# Mutating an antibody Fv against a Solimonas STAS domain

## The starting complex

The starting design was an antibody Fv that sat against a largely helical face of a STAS domain-containing protein from Solimonas. All structures and binding changes here were computed, and none has been tested experimentally.

Target: MSGLPEKLDLHSVPGLMPRADMLAASGTLDLSGVRQVDSAGVAFLVELQRRARRQQRDLSYTGAGERLRRLAAFFEVDTLLKLA

Starting Fv: VH: QVQLVQSGAEVKKPGASVKVSCKASGYTFTNYAMHWVRQAPGQGLEWMGTITAYDGEPNYAQKFQGRVSMTRDTSTSTVYMELSSLRYEDTAVYYCARGARDYSDPDSPGFGGYFAYWGQGTLVTVSS VL: QSVLTQPASVSGSPGQSITISCTGTSSDVFGFFPASWYQQHPGKAPKLMIYEDSERASGVSSRFSGSKSGNTASLTISGLQAEDEADYYCFSLHVIYFRVFGGGTKLTVL

This is the structural model for those sequences.
């Protein structure tokens, strides 16, 4: 498990921020354990991609569920997120 | 060469409904999301909702949920926005605006949630 | 009260540079989402000027530049010209309201 909670949402995102640089540097994050996601969760994943870019690193996500994919499409950030 | 041409101005009474059309040309219609944005006289821009590119499903701002319906007709490349139970404060210019993400192109730029092309606007006046 | 705060007005003389700010709050995670900027002349539809914080839209003069630091996006217009007199709106995604515009800034060129 990549250290992401089952609920990636408004309540959990603040607690993840101290780890954001480390997560952005990881190269690949497995989202298969994420079962609940909201727009704050999408915002966090966007922020990780922006941090990875500033670190000059590639980051990709694996195992994204359908809810996350639909939210990413709704916000039109699905290409930016690089969901595999 | 992208064009978004909207239907003409409307005058409606409170409690009525209005349906505004937006005919698109110059691109593959179903490859892009379409948004509706309104602007009351002397006021700022307000996003109302989006029809997604690939499945044509509408998503509305909470403020309009229950009063707005957005649909599209792919055979005529036209998007419709219908606002019901009109109030005086619904007097505004209503714009259609196309998203920037080309869903048929895997190399399309990353963030596409902004409004690259706009219709000319449709004035809806609600008065008794 | 707009979710994204812009000054109501700014002014400058021809040839000067001006900057318009757009500030969100940390609770709306504005800093996580790319910002865009729109110019609107009276009676006209808005026109996209800047997207993804700093990218100029096609056909937009290099006098327009955008940046973002923390929870503040900025639009800078150098070499002010009379035709720059317009309303300017920032825009971003939002975790609660999904898509929001700033309240707008009227630019006057004196």
């Amino acid at each position: 498990m990549s250290g992401l909670p089952e609920k990636l949402d408004l309540h959990s995102v603040p607690g993840l921020m101290p780890r954001a640089d480390m997560l952005a540097a990881s190269g690949t994050l497995d989202l298969s354990g994420v079962r609940q996601v909201d727009s704050a969760g999408v915002a966090f994943l966007v922020e990780l991609q922006r941090r990875a870019r500033r670190q000059q690193r590639d980051l990709s996500y694996t195992g994204a569920g359908e809810r996350l994919r639909r939210l990413a499409a709704f916000f039109e950030v699905d290409t930016l997120l690089k969901l595999a | 060469q992208v064009q978004l041409v909207q239907s003409g101005a409307e005058v409606k009474k409170p409690g009525a409904s209005v349906k505004v059309s937006c005919k698109a040309s110059g691109y593959t219609f179903t490859n892009y999301a379409m948004h509706w944005v309104r602007q009351a006289p002397g006021q700022g821009l307000e996003w109302m909702g989006t029809i997604t590119a690939y499945d044509g499903e509408p998503n509305y701002a909470q403020k309009f949920q229950g009063r707005v319906s957005m649909t599209r007709d792919t055979s005529t490349s036209t998007v419709y926005m219908e606002l019901s139970s009109l109030r005086y404060e619904d007097t505004a210019v209503y714009y259609c605006a196309r998203g920037a993400r080309d869903y048929s192109d895997p190399d399309s730029p990353g963030f596409g949630g902004y409004f690259a092309y706009w219709g000319q606007g449709t004035l809806v006046t609600v008065s008794s | 009260q707009s979710v994204l705060t812009q000054p109501a007005s700014v002014s400058g003389s021809p040839g000067q540079s001006i900057t318009i700010s757009c500030t969100g709050t940390s609770s709306d995670v504005f800093g996580f989402f790319p910002a865009s900027w729109y110019q609107q002349h009276p009676g006209k539809a808005p026109k996209l000027m800047i997207y993804e914080d700093s990218e100029r839209a096609s056909g937009v003069s290099s006098r327009f530049s955008g940046s973002k630091s923390g929870n503040t996006a900025s639009l800078t217009i150098s070499g002010l010209q009379a035709e720059d007199e317009a309303d300017y709106y920032c825009f971003s995604l939002h975790v609660i309201y999904f898509r929001v515009f700033g309240g707008g800034t009227k630019l006057t060129v004196l």

Numbering runs sequentially along each chain, without an antibody scheme. Light CDR3 and heavy W47 and N59 lay against target F74, and both chains reached the target loop residue E76. Heavy R101 formed a salt bridge with target D78, light D53 formed one with target R50, and light CDR1 rested around target A43. Each round was compared with the reference, the best design up to that point.

## Around target E76

Round 1 tried light R99->H. The arginine had formed a salt bridge with target E76 and a hydrogen bond to the backbone of F74. Computed binding went down sharply, and the start remained the reference. No reliable pose emerged, but histidine, shorter and mostly neutral, probably could not replace those interactions.

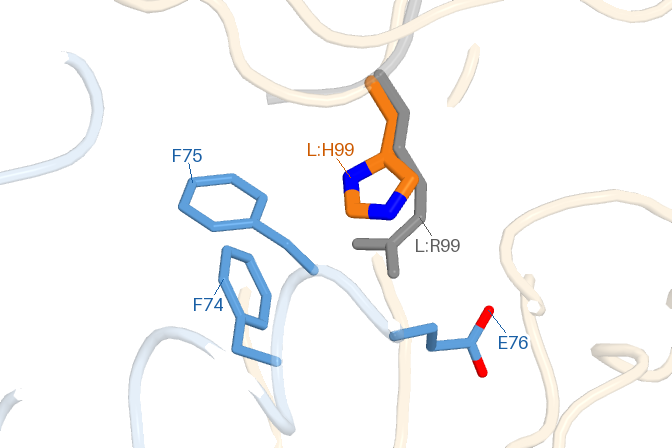
Light R99->H near target F74, F75 and E76, with the old side chain gray, the new one orange and target residues blue. Each close-up shows one of several predicted models, with close polar atoms joined by dashes; only those that persist from model to model count as bonds in the text.

Round 2 made heavy G99->S, where glycine had only grazed target E76. The calculation favored it, and it became the reference. The serine hydrogen-bonded to E76, and heavy F111 now packed against that glutamate, although heavy G112 lost its backbone hydrogen bond there. A small hydroxyl probably suited the nearby carboxylate.

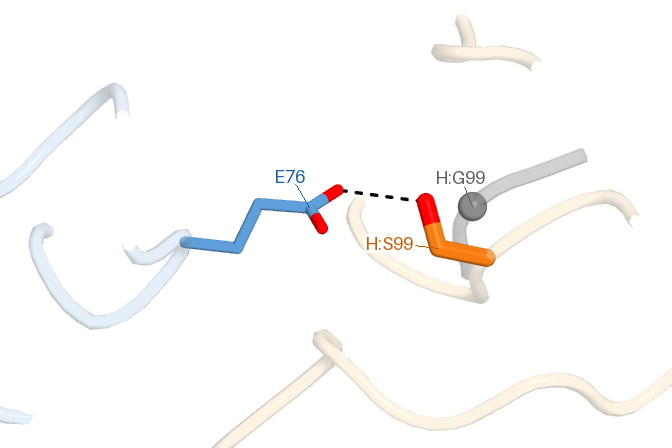
Heavy G99->S beside target E76.

Round 3 combined heavy A33->V + light R99->H. The alanine had been at the fringe of target E76, while the arginine held E76 and the F74 backbone. The pair was computed to be unfavorable and was dropped. Valine added no real contact, and histidine merely leaned on F74. The heavy G112 hydrogen bond returned, but the missing salt bridge likely mattered more.

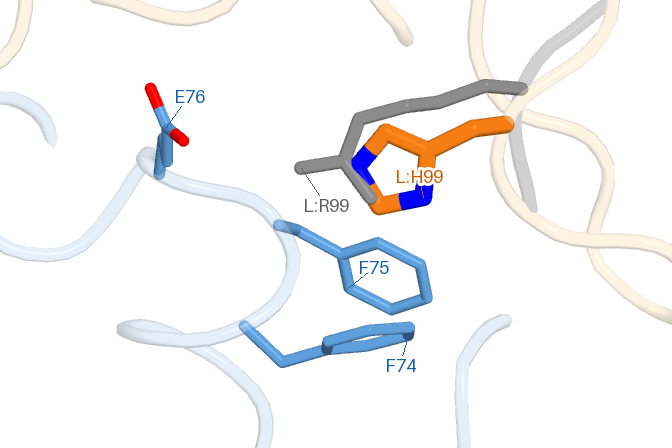
Light R99->H with target F74, F75 and E76.

## Light CDR1

Round 4 tested light F30->I + light P34->M. The phenylalanine had no persistent target contact, and the proline just brushed target R50 and L80. Computed binding went up, and both mutations were carried forward. Isoleucine packed against target V13, M17 and A43, and methionine against V46 and R50. Light F33 also reached V46 and light E52 paired with target R53, while light F32 gave up M17, A43 and E47. Better hydrophobic coverage may explain the gain, though neither mutation was tested alone.

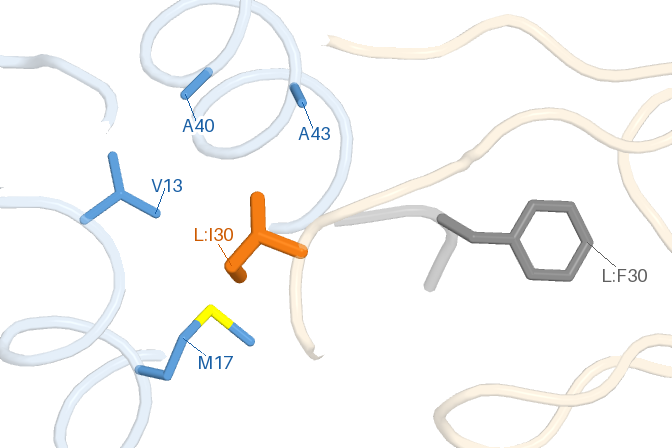
Light F30->I near target V13, M17, A40 and A43, with the old binder overlaid on the new pose.

Round 5 changed light A35->V, a position with no lasting target contact. Computed binding was essentially unchanged, so the reference stood. Valine did not engage the target either, and the loss of a backbone hydrogen bond from heavy S108 to target T79 had no evident cost.

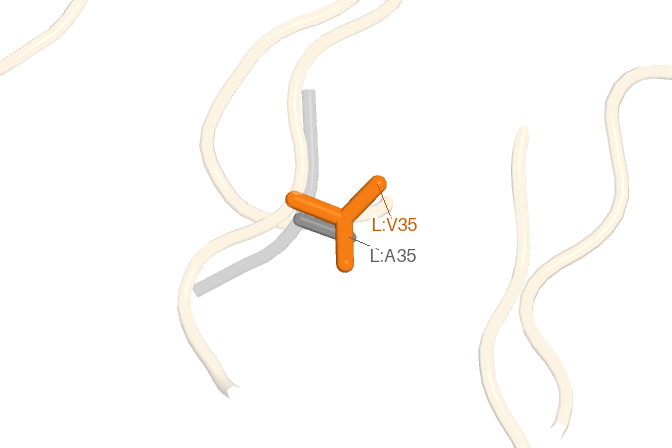
Light A35->V, with no target residue near enough to draw.

## The E76 loop and its neighbors

Round 6 made heavy S99->D, replacing the serine that hydrogen-bonded to target E76. It was strongly disfavored by the calculation and discarded. The model found no dependable pose. Repulsion between neighboring carboxylates is the likely cause, consistent with glycine being tolerated here and serine preferred.

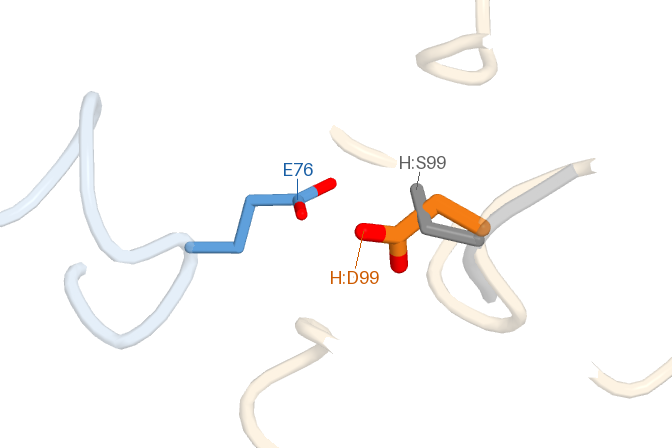
Heavy S99->D beside target E76, with the variant overlaid on the earlier design's pose.

Round 7 paired heavy F29->L + light R99->H. The phenylalanine had no steady hold on the target, whereas the arginine still bonded to target E76 and F74. Computed binding fell, and the reference was kept. Leucine stayed out of the interface, and histidine packed on F74 and F75 without the arginine's polar bonds. Heavy R101 and Y103 gained hydrogen bonds to target T79 and D78, but the light E52 salt bridge disappeared. Again, packing seemed a poor substitute for the charge at light 99.

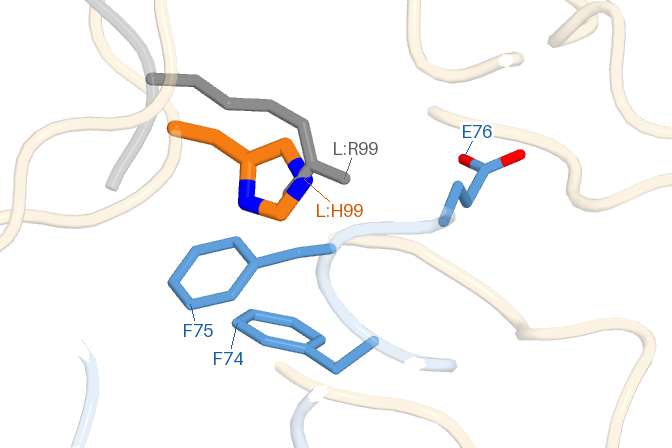
Light R99->H alongside target F74, F75 and E76.

## The CDR3 loops

Round 8 tried heavy P106->T + light V95->Y. The proline had skimmed target T79, and the valine had packed on target S39 and A40, with a backbone hydrogen bond to S39. The combination was computed to be highly unfavorable and was not kept. Threonine remained marginal. Tyrosine still packed on S39 and A40 and reached target L10, but the hydrogen bond was gone, as was heavy S108's to T79. The large ring may have displaced the backbone, though the threonine could share the blame.

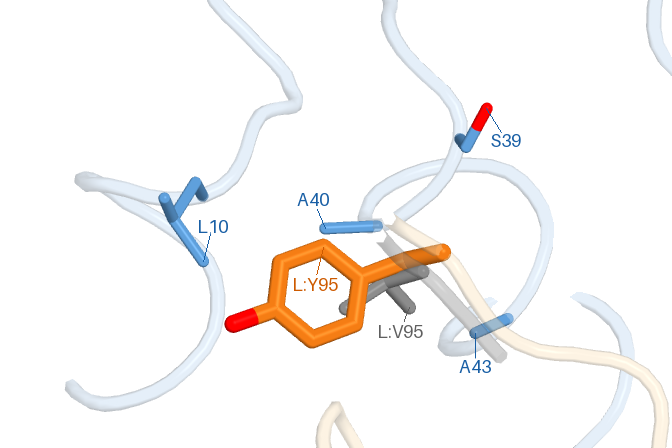
Light V95->Y with target L10, S39, A40 and A43.

Round 9 introduced heavy D105->E + light L93->V. The aspartate had lain at the edge of target T79, and the leucine against target F75. Computed binding dropped steeply, leaving the reference in place. Both replacements kept the same partners, so the contacts do not explain the loss. The shorter valine may have filled the space less well.

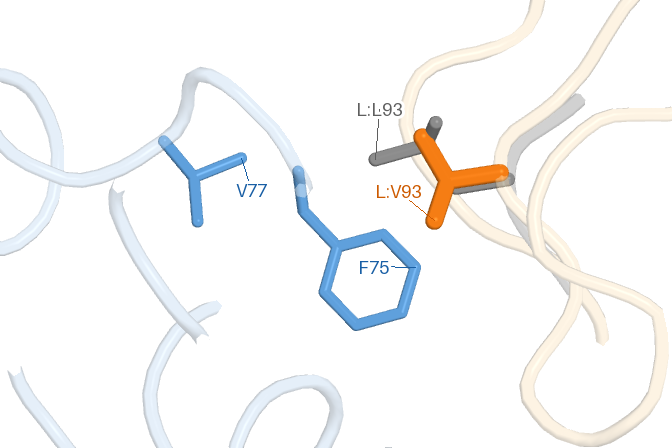
Light L93->V near target F75 and V77.

## The heavy chain near target A73

Round 10 made heavy N31->S + heavy A33->N + heavy P106->E. N31 had no regular target contact, while A33 and P106 had only brushed target E76 and T79, respectively. This set was favored by the calculation and became the reference. N33 hydrogen-bonded to E76 and the backbone of target A73, whereas S31 and E106 made no sustained contact. The pose shifted, bringing heavy W47 and T50 onto target F74 and heavy T52 onto A73, while light I30 left V13. That reseating may have helped, but no single mutation can be credited.

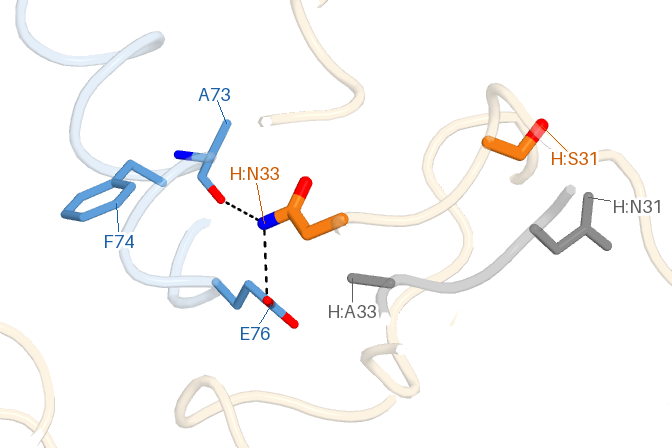
Heavy A33->N + heavy N31->S, with target A73, F74 and E76.

Round 11 tested heavy N33->S, at the asparagine bonded to target A73 and E76. Computed binding held about level, and N33 was retained. Serine hardly reached E76, while heavy F111 moved from target L80 to E76 and light M34 picked up L80. The asparagine's hydrogen bonds therefore looked dispensable, and unlikely to explain the previous gain by themselves.

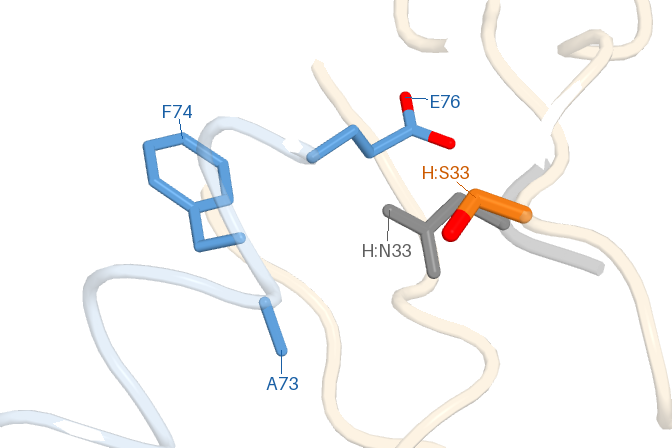
Heavy N33->S near target A73, F74 and E76.

## The hydrophobic face and its rim

Round 12 combined heavy G110->N + light F32->W + light L93->W. The glycine had grazed target E76 and T79, the phenylalanine had covered target V42, A43 and F75, and the leucine had rested on F75. The calculation strongly disfavored the trio, which was dropped. W93 spread across target V42, A43, V46, F75 and V77, but W32 was left just brushing R50, and N110 stayed peripheral. The tryptophans may have competed for the same space.

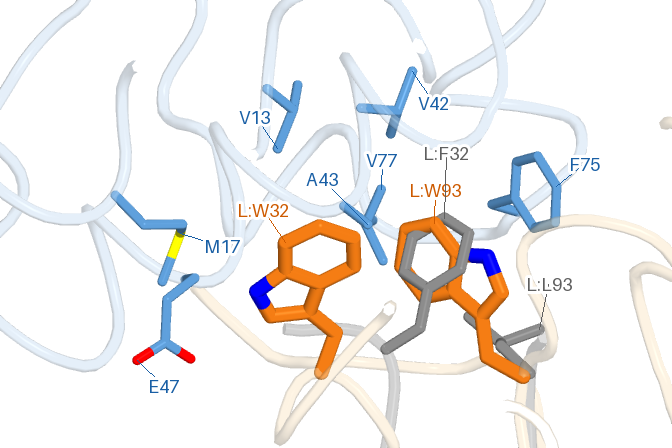
Light L93->W + light F32->W, with target residues including V42, A43, F75 and V77.

Round 13 changed light I30->K, where isoleucine by then packed against target E47. Computed binding went down by a wide margin, and isoleucine stayed. Lysine formed no salt bridge with E47 and only skimmed target P14. Light F32 lost V42 and A43, although light F33 gained A43 and F75. The charge probably unsettled a loop better served by a compact hydrophobic residue.

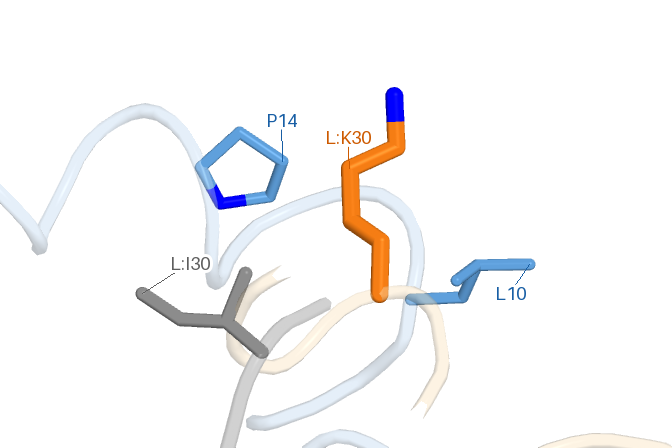
Light I30->K near target L10 and P14, with the old binder overlaid on the new pose.

Round 14 tried heavy T50->S + light L93->M, whose original side chains packed on target F74 and F75, respectively. The pair was computed to be very unfavorable and was set aside. Methionine kept F75, but serine lost F74. The pose moved, pulling heavy W47 off F74 and heavy N33 and T52 off A73, while light F33 gained contacts. Threonine's methyl group may have supported that seating, although every variant replacing light L93 had also fared badly.

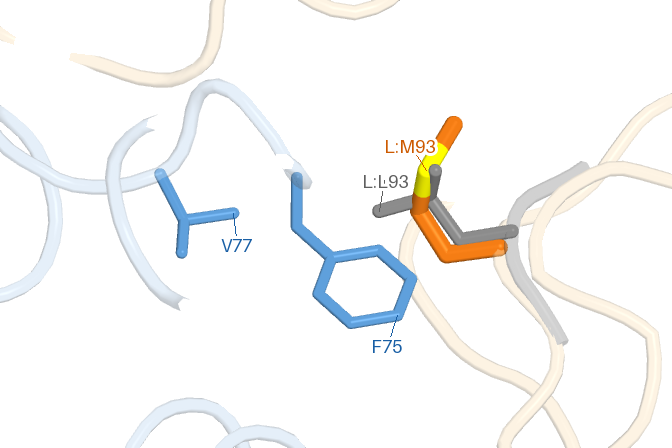
Light L93->M with target F75 and V77.

Round 15 made heavy D55->K + heavy F111->L. The aspartate had formed a salt bridge with target R70, and the phenylalanine had packed on target L80. Computed binding fell heavily, and the reference stood. Lysine made no stable contact, leucine only grazed target E76, and heavy W47 and T50 lost F74. Charge reversal beside R70 and the smaller hydrophobic side chain could each have contributed.

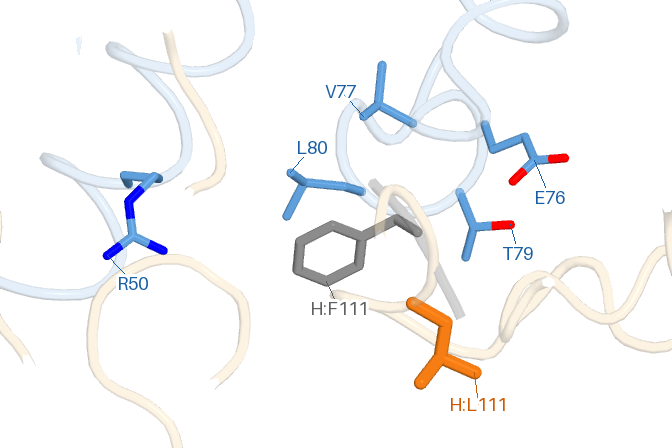
Heavy F111->L with target R50, E76, V77, T79 and L80.

## The final complex

The best design came from round 10, carrying heavy N31->S + A33->N + G99->S + P106->E and light F30->I + P34->M. Its computed binding was far above the start's, and its interface was confidently modeled.

Final Fv: VH: QVQLVQSGAEVKKPGASVKVSCKASGYTFTSYNMHWVRQAPGQGLEWMGTITAYDGEPNYAQKFQGRVSMTRDTSTSTVYMELSSLRYEDTAVYYCARSARDYSDEDSPGFGGYFAYWGQGTLVTVSS VL: QSVLTQPASVSGSPGQSITISCTGTSSDVIGFFMASWYQQHPGKAPKLMIYEDSERASGVSSRFSGSKSGNTASLTISGLQAEDEADYYCFSLHVIYFRVFGGGTKLTVL

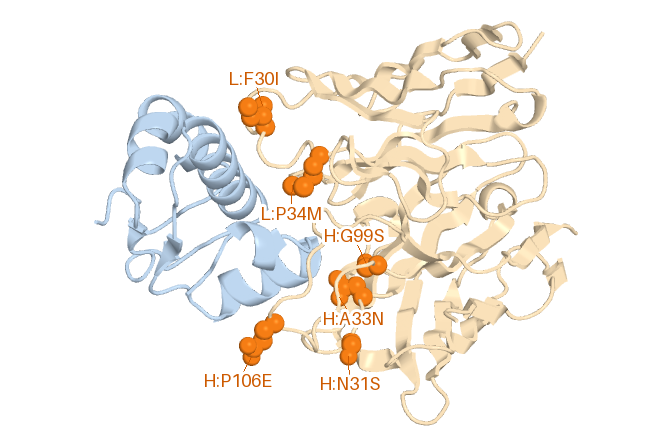
The whole final complex, with the target pale blue, the binder pale orange and side chains that differ from the start as orange spheres.

## What this target wants

The predictions favor surrounding target E76 with a long positive side chain at light 99 and a small hydroxyl at heavy 99. Heavy 33 accepted asparagine or serine. They also favor snug hydrophobic packing on target F74, F75 and the V42/A43 patch, supplied by heavy W47 and T50 and light F32, L93 and F98, with isoleucine at light 30 nearby.

At the rim, the best model paired heavy D55 with target R70, heavy R101 with D78 and light D53 with R50. It also set light V95 against S39 and heavy F111 against L80.

The clearest things to avoid, by calculation, are histidine at light 99, aspartate at heavy 99 and lysine at light 30. Larger aromatics at light 32, 93 and 95, other replacements of light L93, smaller residues at heavy 50 and 111, and charge reversal at heavy 55 also look risky, though these were tested only in combination.